Antibody substitutions against a putative restriction endonuclease from Herpetosiphon

The target was a putative restriction endonuclease domain-containing protein from Herpetosiphon.

Target sequence: MPTQRLIDLEHFLQADFQHAELVQGVVQPVSPVQLQHSLIVTKLLVSLSLWNQTQTQPGLVGTELGFILGPNTLRAADVFFINSNQLGQQQSGDRYWQGAPSLAVEVISPNERAIDVEEKINDYLAANLQLMWIIYPRLGSVHQIEPTQPRRILGLNDCLEHARILPQFVVPIRELLS

Starting antibody Fv, numbered sequentially along each chain: VH: QVQLQESGPGLVAPSQSLSITCTVSGFSLTSYEVNWVRQPPGKGLEWLGMIETDGTTSYNSALKSRLSISKDNSKSQVFLKMNSLHTDDTARYYCARLTDIGFDYWGQGTTLTVSS VL: DIVLTQSPASLSASVGETVTITCRASGNIVFWLAWYQQKQGKSPQLLVYYTSNLADGVPSRFSGSGSGTQYSLKINSLQPEDFGSYYCQHIYDEFLTFGGGTKLEIK

Folding the sequences together gives this model.
């Protein structure tokens, strides 16, 4: 068996890999998540969805959508928001989203390696992602990542919020992680 | 509750091989990585290697040619093998569980003495 | 492998003093640094994770800081139970190396 097999994006899409990402041509399976991860994703998804419906021009909020971030890179986000101003370039009926969302959220499991998480962050930033939240439930923290800004590390006494990307959206981190 | 326990031969002659077993309970080897660390008497901690959930191994570069880590998920056991022992390998050997916060649980360690 | 250079190797201090231990990485580890305390005859115990977070039960007189390649552990107002050995470790990649250790002894 080959130790690593590279495929291009077109082949990856045609093969219909389930629960997998494409990282620089390497197919990477995604394991099933644990209960805490699922509950955090659900809470954030509900909060974002309700907020989105209050916006003058609602965007898209969802979970587990694939994003084509580069020539041979497709990543999935646990939660995403796509601003309404990005919808004009959207291909209706397409299986995956071309480019990065406005917000990508990752909820980290205990056994994930830091270098792999940092690589995913770099893939999104290279595709011009504007806001990313990396939620570390066991650390009790959220890393807020923006282009050209120092990373912010938010704790249990902080809120998830961003005036430009998510106007009037506020979620207390303690409630999200509880 | 999470526990790790090392067991090994205690005393081994130079040039021979070491085999130490780490038995874990309270978690599955399919969900967490396990690491081996040693500490010579009066000296610091030296990371030896890791076995990941899928069986992938990584080793301390200075010791890689002599180390082998394997596991049996169904028996909840992780195995450390070291070949071509010399007296400098005398140490206390630990296994530890890795999480996103570090090595959160350690075994009590088992002492290996390498002497004739 | 990323090499962690820990200093000082040993330190003598009195109860009530404040001490600082440093850990320098040969490459950027992006805050993925842990500190361990080891009392004589015992297994190491996690003290600080992700640079500055205290493990459960660790007194607030301990604090960690740093970024990039430079990290430190500070112990304010030393207590008798704080004497022992301290190790830094990174968990950034698959080579989870330790610093050389610092032995903190009572003066």
């Amino acid at each position: 068996m080959p130790t690593q097999r590279l495929i291009d994006l077109e082949h990856f899409l045609q093969a219909d890999f389930q629960h997998a990402e494409l990282v620089q041509g390497v197919v990477q399976p995604v394991s099933p998540v644990q209960l805490q991860h699922s509950l955090i994703v659900t809470k954030l998804l509900v909060s974002l969805s309700l907020w989105n419906q209050t916006q003058t021009q609602p965007g898209l909020v969802g979970t587990e959508l694939g994003f084509i971030l580069g020539p041979n890179t497709l990543r999935a986000a646990d939660v995403f928001f796509i601003n309404s101003n990005q919808l004009g370039q959207q291909q209706s009926g397409d299986r995956y989203w071309q480019g990065a969302p406005s917000l990508a959220v990752e909820v980290i499991s205990p056994n994930e390696r830091a270098i792999d998480v940092e690589e995913k962050i770099n893939d999104y930033l290279a595709a011009n992602l504007q806001l990313m939240w990396i939620i570390y439930p066991r650390l009790g923290s959220v890393h807020q990542i923006e282009p050209t800004q120092p990373r912010r590390i938010l704790g249990l006494n902080d809120c998830l919020e961003h005036a430009r990307i998510l106007p009037q959206f506020v979620v207390p981190i303690r409630e999200l992680l509880s | 509750q999470v526990q790790l326990q090392e067991s090994g031969p205690g005393l081994v002659a130079p040039s021979q091989s070491l085999s130490i077993t780490c038995t874990v309970s309270g978690f599955s080897l399919t969900s967490y990585e396990v690491n081996w660390v040693r500490q010579p008497p009066g000296k610091g901690l030296e990371w030896l290697g890791m076995i990941e959930t899928d069986g992938t191994t990584s080793y301390n570069s200075a010791l890689k040619s002599r180390l082998s880590i394997s596991k049996d998920n169904s028996k909840s056991q992780v195995f450390l093998k070291m070949n071509s022992l010399h007296t400098d390998d005398t140490a206390r050997y630990y296994c530890a569980r890795l999480t996103d916060i570090g090595f959160d649980y350690w075994g009590q360690g088992t002492t290996l003495t390498v002497s004739s | 492998d990323i090499v962690l250079t820990q200093s000082p190797a040993s330190l003598s201090a009195s109860v009530g003093e404040t001490v600082t231990i440093t850990c320098r990485a040969s490459g950027n580890i992006v805050f993925w640094l842990a500190w361990y305390q080891q009392k004589q005859g015992k297994s190491p115990q996690l003290l600080v994770y992700y640079t500055s977070n205290l493990a459960d039960g660790v007194p607030s007189r301990f604090s960690g800081s740093g970024s990039g390649t430079q990290y430190s552990l500070k112990i304010n107002s030393l207590q008798p139970e704080d004497f022992g050995s301290y190790y830094c470790q990174h968990i950034y990649d698959e080579f989870l190396t330790f610093g050389g250790g610092t032995k903190l002894e009572i003066k």

Every structure and effect described here came from computational prediction, and none was measured.

The first candidate combined heavy-chain S31F with light-chain W32F and was predicted to bind worse than the starting design. Heavy-chain Ser31 had made a backbone hydrogen bond to target Asn111. Light-chain Trp32 had rested against target Ala114, Tyr136 and Leu139 and donated a hydrogen bond to Glu118, which a phenylalanine ring cannot do. The candidate could not be placed reliably, and either substitution may have been responsible.

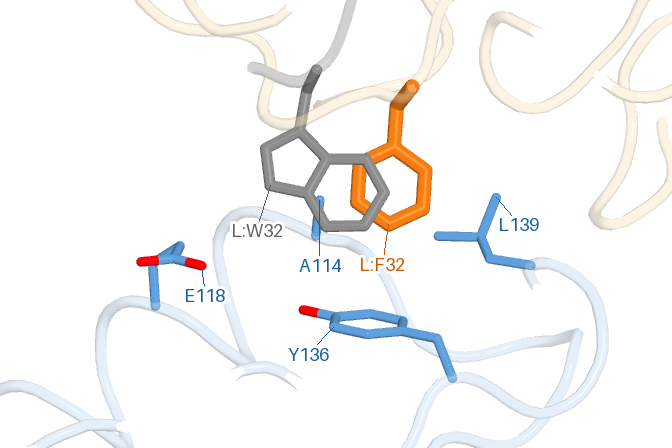
Light-chain W32F, with the old side chain in gray, the new one in orange, and target Ala114, Glu118, Tyr136 and Leu139 in blue. Each close-up shows one of several predicted models, with close polar atoms joined by dashes; the text counts only contacts that most of the models share.

Heavy-chain E52Q and D100N together ranked lower than the start. Glu52 in CDR-H2 had only grazed target Arg113, while Asp100 in CDR-H3 had shared a backbone hydrogen bond with target Pro110. Neutralizing two acids may have weakened attraction to this arginine-bearing surface, though no dependable structure emerged to show it.

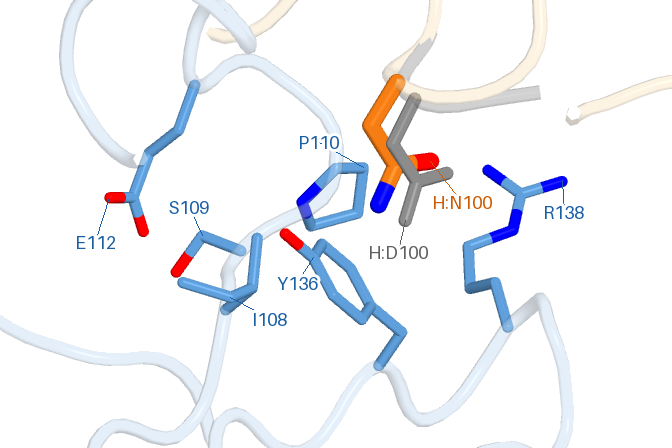
Heavy-chain D100N laid onto the earlier pose, near target Pro110, Tyr136 and Arg138.

Heavy-chain R97Q left predicted affinity about the same. Arg97 in CDR-H3 had sat close to the like charge of target Arg138, and glutamine made no steady contact. Removing that possible repulsion was apparently not enough, so the starting design stayed.

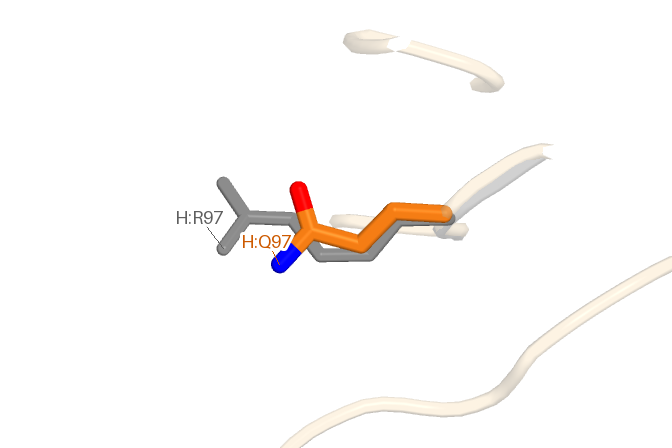
Heavy-chain R97Q, with the old binder laid onto the new pose.

Heavy-chain D100V was expected to reduce affinity. Aspartate's bond to target Pro110 had used the backbone, which valine also has, so that contact alone did not explain the drop. Lost charge or valine's branched shape may have mattered, but the new pose was uncertain.

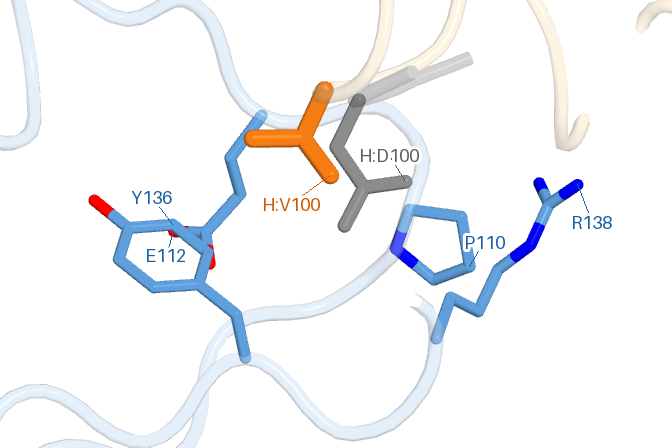
Heavy-chain D100V beside target Pro110, Glu112, Tyr136 and Arg138.

With heavy-chain Y32R, the design was predicted to bind worse. This CDR-H1 tyrosine had lightly touched target Pro110 and Arg138. No reliable pose resulted, but a positive charge so near the target's arginine was a plausible cause.

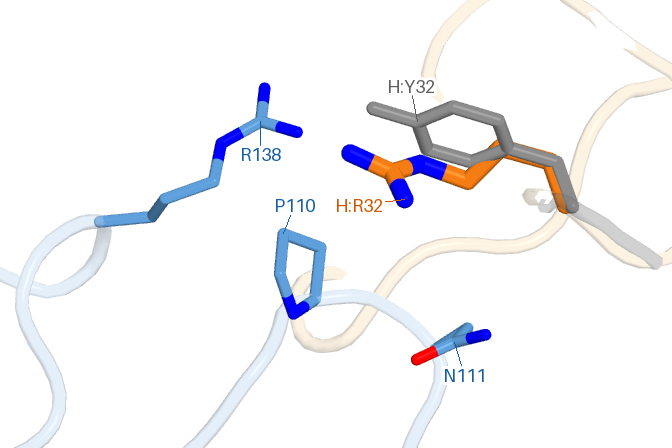
Heavy-chain Y32R laid onto the earlier pose, near target Pro110, Asn111 and Arg138.

Light-chain Y50N ranked lower, leaving the start as the best design so far. Tyr50 in CDR-L2 had lain against target His143 and Ile153 and hydrogen-bonded to the histidine. The smaller asparagine may have left that patch uncovered with nothing to compensate, although its placement was unresolved.

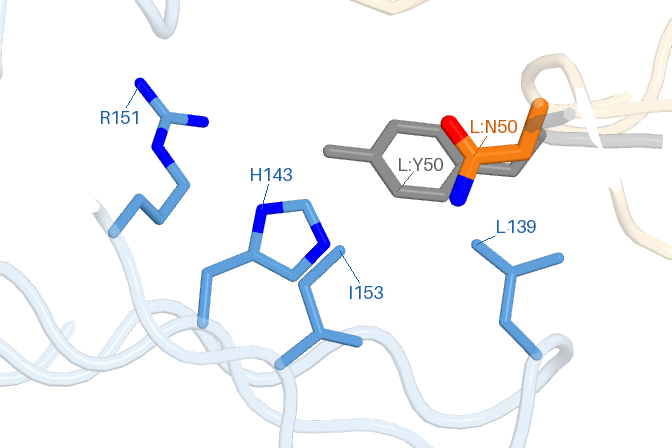
Light-chain Y50N with target Leu139, His143, Arg151 and Ile153.

Heavy-chain T99N was predicted to bind far better and became the best design so far. In CDR-H3, threonine had leaned on target Arg138, whereas asparagine met Leu139, and the whole pose shifted. Heavy-chain Glu33 gained a salt bridge to target Arg138 and traded packing against Asn111 for a hydrogen bond to its backbone. Heavy-chain Ser31 gained a backbone hydrogen bond to the same arginine, which no longer lay near heavy-chain Arg97, while light-chain Tyr49 left target Leu139. The benefit probably came from this rearrangement, which gave the arginine complementary partners, more than from asparagine's own contact.

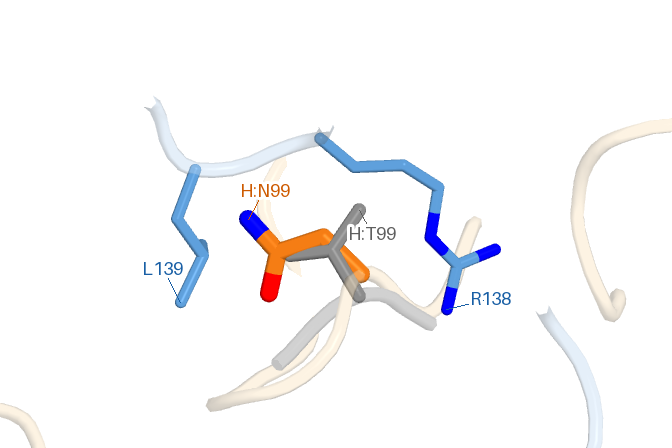
Heavy-chain T99N near target Arg138 and Leu139, with the old binder laid onto the new pose.

Adding heavy-chain T30H made little difference to the ranking and was not kept. Thr30 in CDR-H1 had formed a backbone hydrogen bond to target Gln34, which histidine merely brushed. That bond seemed to contribute little.

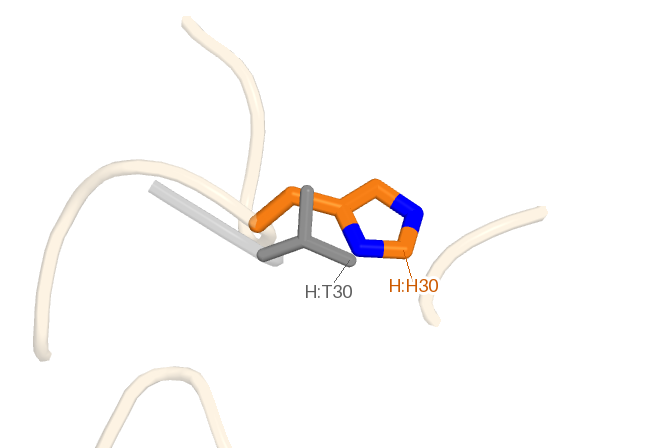
Heavy-chain T30H in close-up.

A candidate with heavy-chain S31A and Y32R ranked far lower than the best design so far. Both original residues had engaged target Arg138, serine through a backbone hydrogen bond and tyrosine through packing. Charge repulsion would fit the earlier Y32R result, but the complex was uncertain and alanine's share could not be separated.

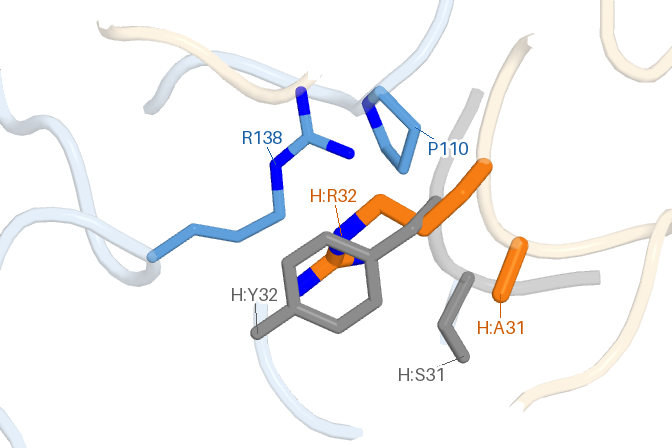
Heavy-chain S31A and Y32R beside target Pro110 and Arg138.

Heavy-chain N99T with light-chain Y92F was expected to reduce affinity sharply. Heavy-chain Asn99 had touched target Leu139. Light-chain Tyr92, in CDR-L3, had covered target Ala114, Ile115 and Glu118 and bonded backbone to backbone with Ile115. Undoing the earlier gain could account for the fall, so this candidate, which had no trustworthy pose, said little about the tyrosine's hydroxyl.

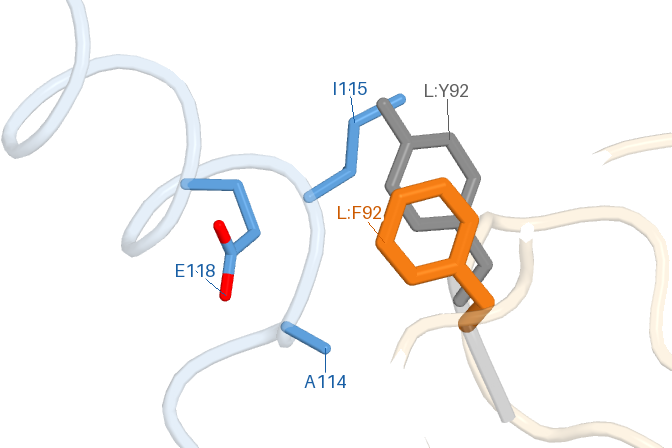
Light-chain Y92F with target Ala114, Ile115 and Glu118.

Pairing heavy-chain E52L with light-chain Y50D left predicted binding roughly unchanged, and neither was carried forward. Leucine sat against target Asn111 just as glutamate had. Light-chain Tyr50 had contacted target His143, Arg151 and Ile153, with a hydrogen bond to Arg151, whereas aspartate scarcely reached His143. However, light-chain Phe31 now settled against target His143 and Arg151, and light-chain Tyr92 gained a backbone bond to target Ala114. These contacts may have offset the lost ring.

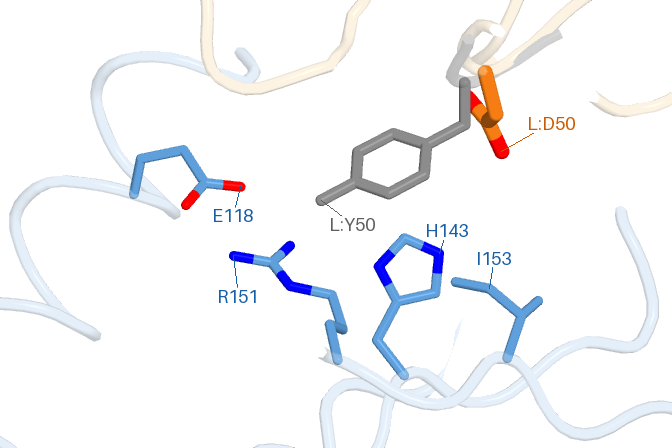
Light-chain Y50D with target Glu118, His143, Arg151 and Ile153.

Light-chain F31H and I91V together ranked higher, and both joined the best design so far. Neither phenylalanine nor histidine at position 31 in CDR-L1 held a steady target contact, and both isoleucine and valine at position 91 in CDR-L3 only skimmed target Ala114. Neighboring light-chain Tyr92 gained a backbone hydrogen bond with that alanine. A subtle loop adjustment may have helped, but the previous candidate had gained the same bond without improving, and neither substitution was tested alone.

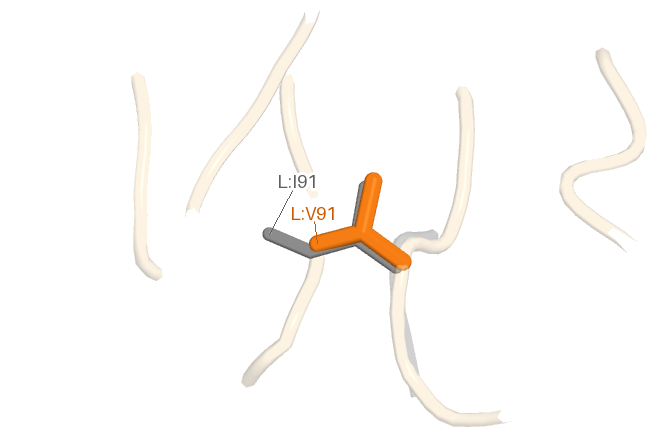
Light-chain I91V in close-up.

Heavy-chain D100E ranked about level with this new design and was set aside. Asp100 by now lay against target Tyr136 and Leu139 and formed a salt bridge with Arg138. Glutamate preserved all of this and added packing against the arginine, suggesting that an acid of either length suited the site.

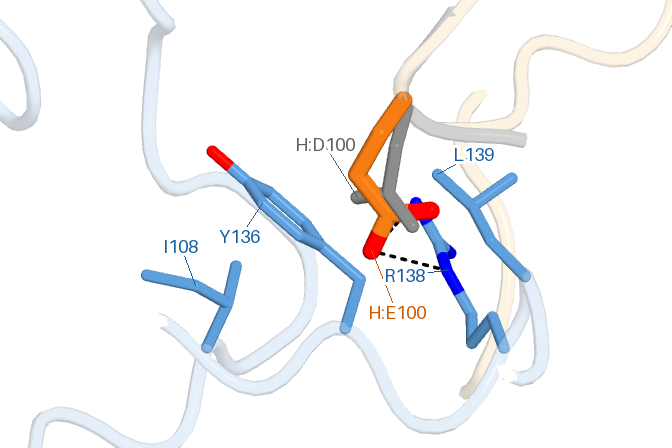
Heavy-chain D100E among target Ile108, Tyr136, Arg138 and Leu139.

Predicted affinity hardly moved with heavy-chain T53N, so threonine stayed. Both residues met target Pro110 from CDR-H2, but asparagine lost threonine's hydrogen bonds to target Asn111, and heavy-chain Glu33 lost its bond there too. These polar contacts appeared dispensable, perhaps because water can readily replace them.

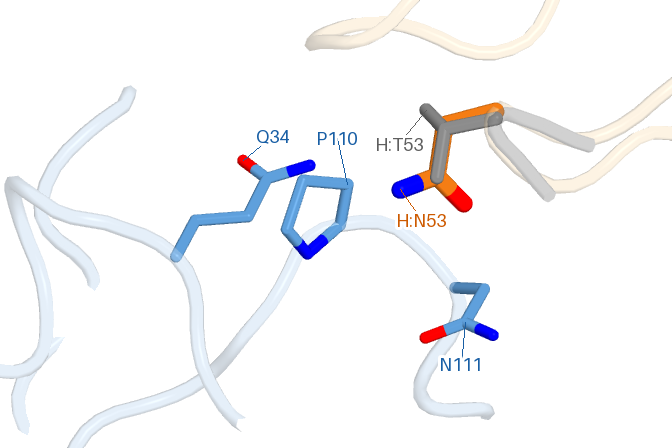
Heavy-chain T53N with target Gln34, Pro110 and Asn111.

Light-chain D93Y was predicted to bind far worse. Asp93 had made only glancing contact with target Ile115, and tyrosine found no steady partner. The losses fell on its CDR-L3 neighbors: Tyr92 gave up its backbone bond to target Ala114, and Glu94 lost its packing and salt bridge with target Arg113. New packing between light-chain Tyr50 and target Arg151 did not compensate. The small acid may have helped hold the loop in position.

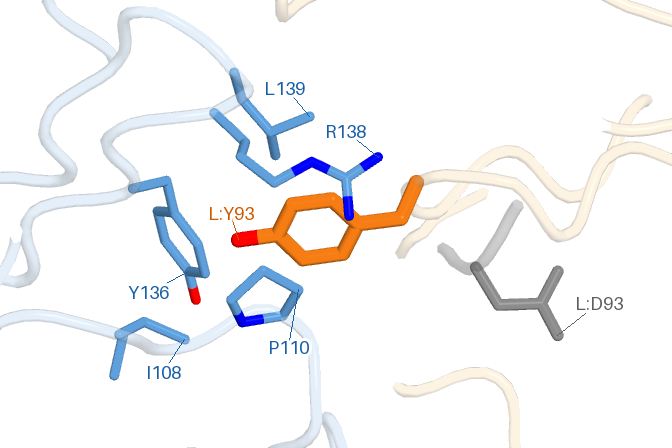
Light-chain D93Y, with the old binder laid onto the new pose and target Ile108, Pro110, Tyr136, Arg138 and Leu139 drawn.

Heavy-chain N99I was expected to enhance affinity and was carried forward. In the best design so far, Asn99 had only brushed target Arg138 and Leu139, while isoleucine nestled against both. Its hydrocarbon side chain probably made a better match for the leucine and the nonpolar stem of the arginine.

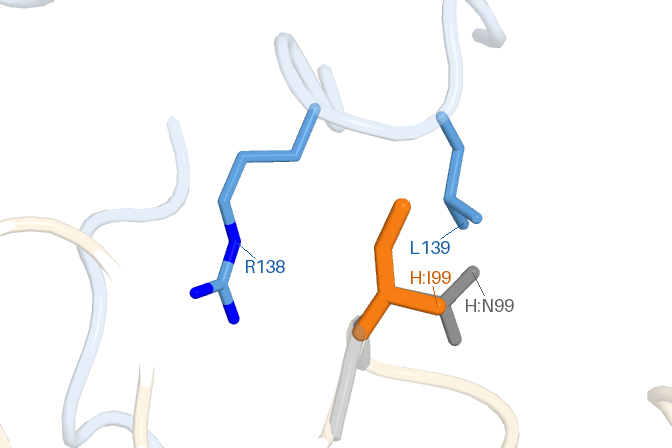
Heavy-chain N99I beside target Arg138 and Leu139.

Light-chain Y92K ranked far lower. Tyr92 had bonded to the backbones of target Ala114 and Ile115 while pressing against both residues and Glu118. Lysine might have paired with that glutamate, but no convincing pose formed. A flexible, charged chain was probably a poor replacement for the broad ring.

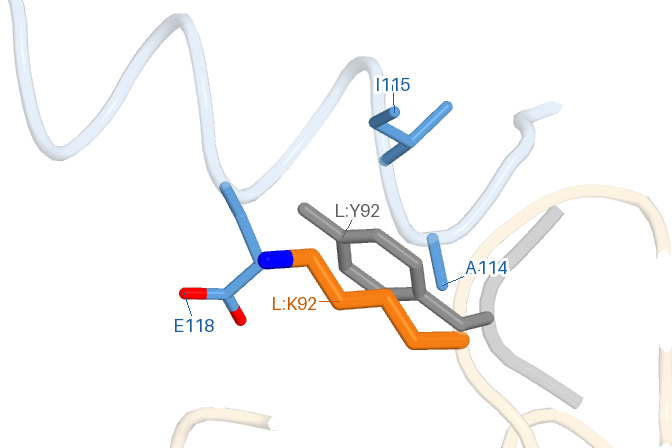
Light-chain Y92K with target Ala114, Ile115 and Glu118.

The best design overall carried heavy-chain T99I, reached by way of asparagine, plus light-chain F31H and I91V. It was predicted to bind far better than the start, with a confidently modelled interface.

Final design: VH: QVQLQESGPGLVAPSQSLSITCTVSGFSLTSYEVNWVRQPPGKGLEWLGMIETDGTTSYNSALKSRLSISKDNSKSQVFLKMNSLHTDDTARYYCARLIDIGFDYWGQGTTLTVSS VL: DIVLTQSPASLSASVGETVTITCRASGNIVHWLAWYQQKQGKSPQLLVYYTSNLADGVPSRFSGSGSGTQYSLKINSLQPEDFGSYYCQHVYDEFLTFGGGTKLEIK

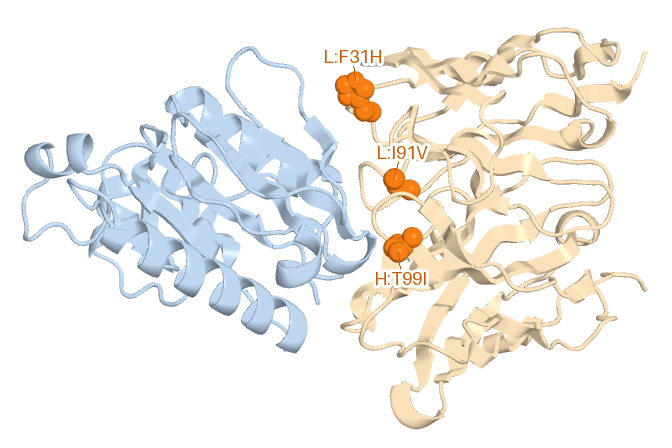
The final complex, with the target in pale blue, the binder in pale orange and side chains that differ from the start as orange spheres.

The predictions favored a binder that surrounded target Arg138 and Leu139 with complementary charge and close packing. On the heavy chain, that meant Glu33 and either acid at position 100 for salt bridges, Tyr32 against the arginine, and nonpolar Ile99 and Ile101 against the leucine. On the light chain, the favored design had aromatic Trp32 and Tyr92 at the target helix bearing Ala114, Ile115 and Glu118, retained Asp93, and included His31 and Val91 as a pair. Target His143 and Arg151 seemed to prefer a nearby ring, supplied by light-chain Tyr50 or, in one candidate, Phe31.

The predictions disfavored arginine at heavy-chain position 32, valine in place of the acid at heavy-chain 100, asparagine at light-chain 50, lysine at light-chain 92 and tyrosine at light-chain 93. They were more forgiving at heavy-chain positions 30 and 53, where hydrogen bonds to target Gln34 and Asn111 could be lost at little predicted cost.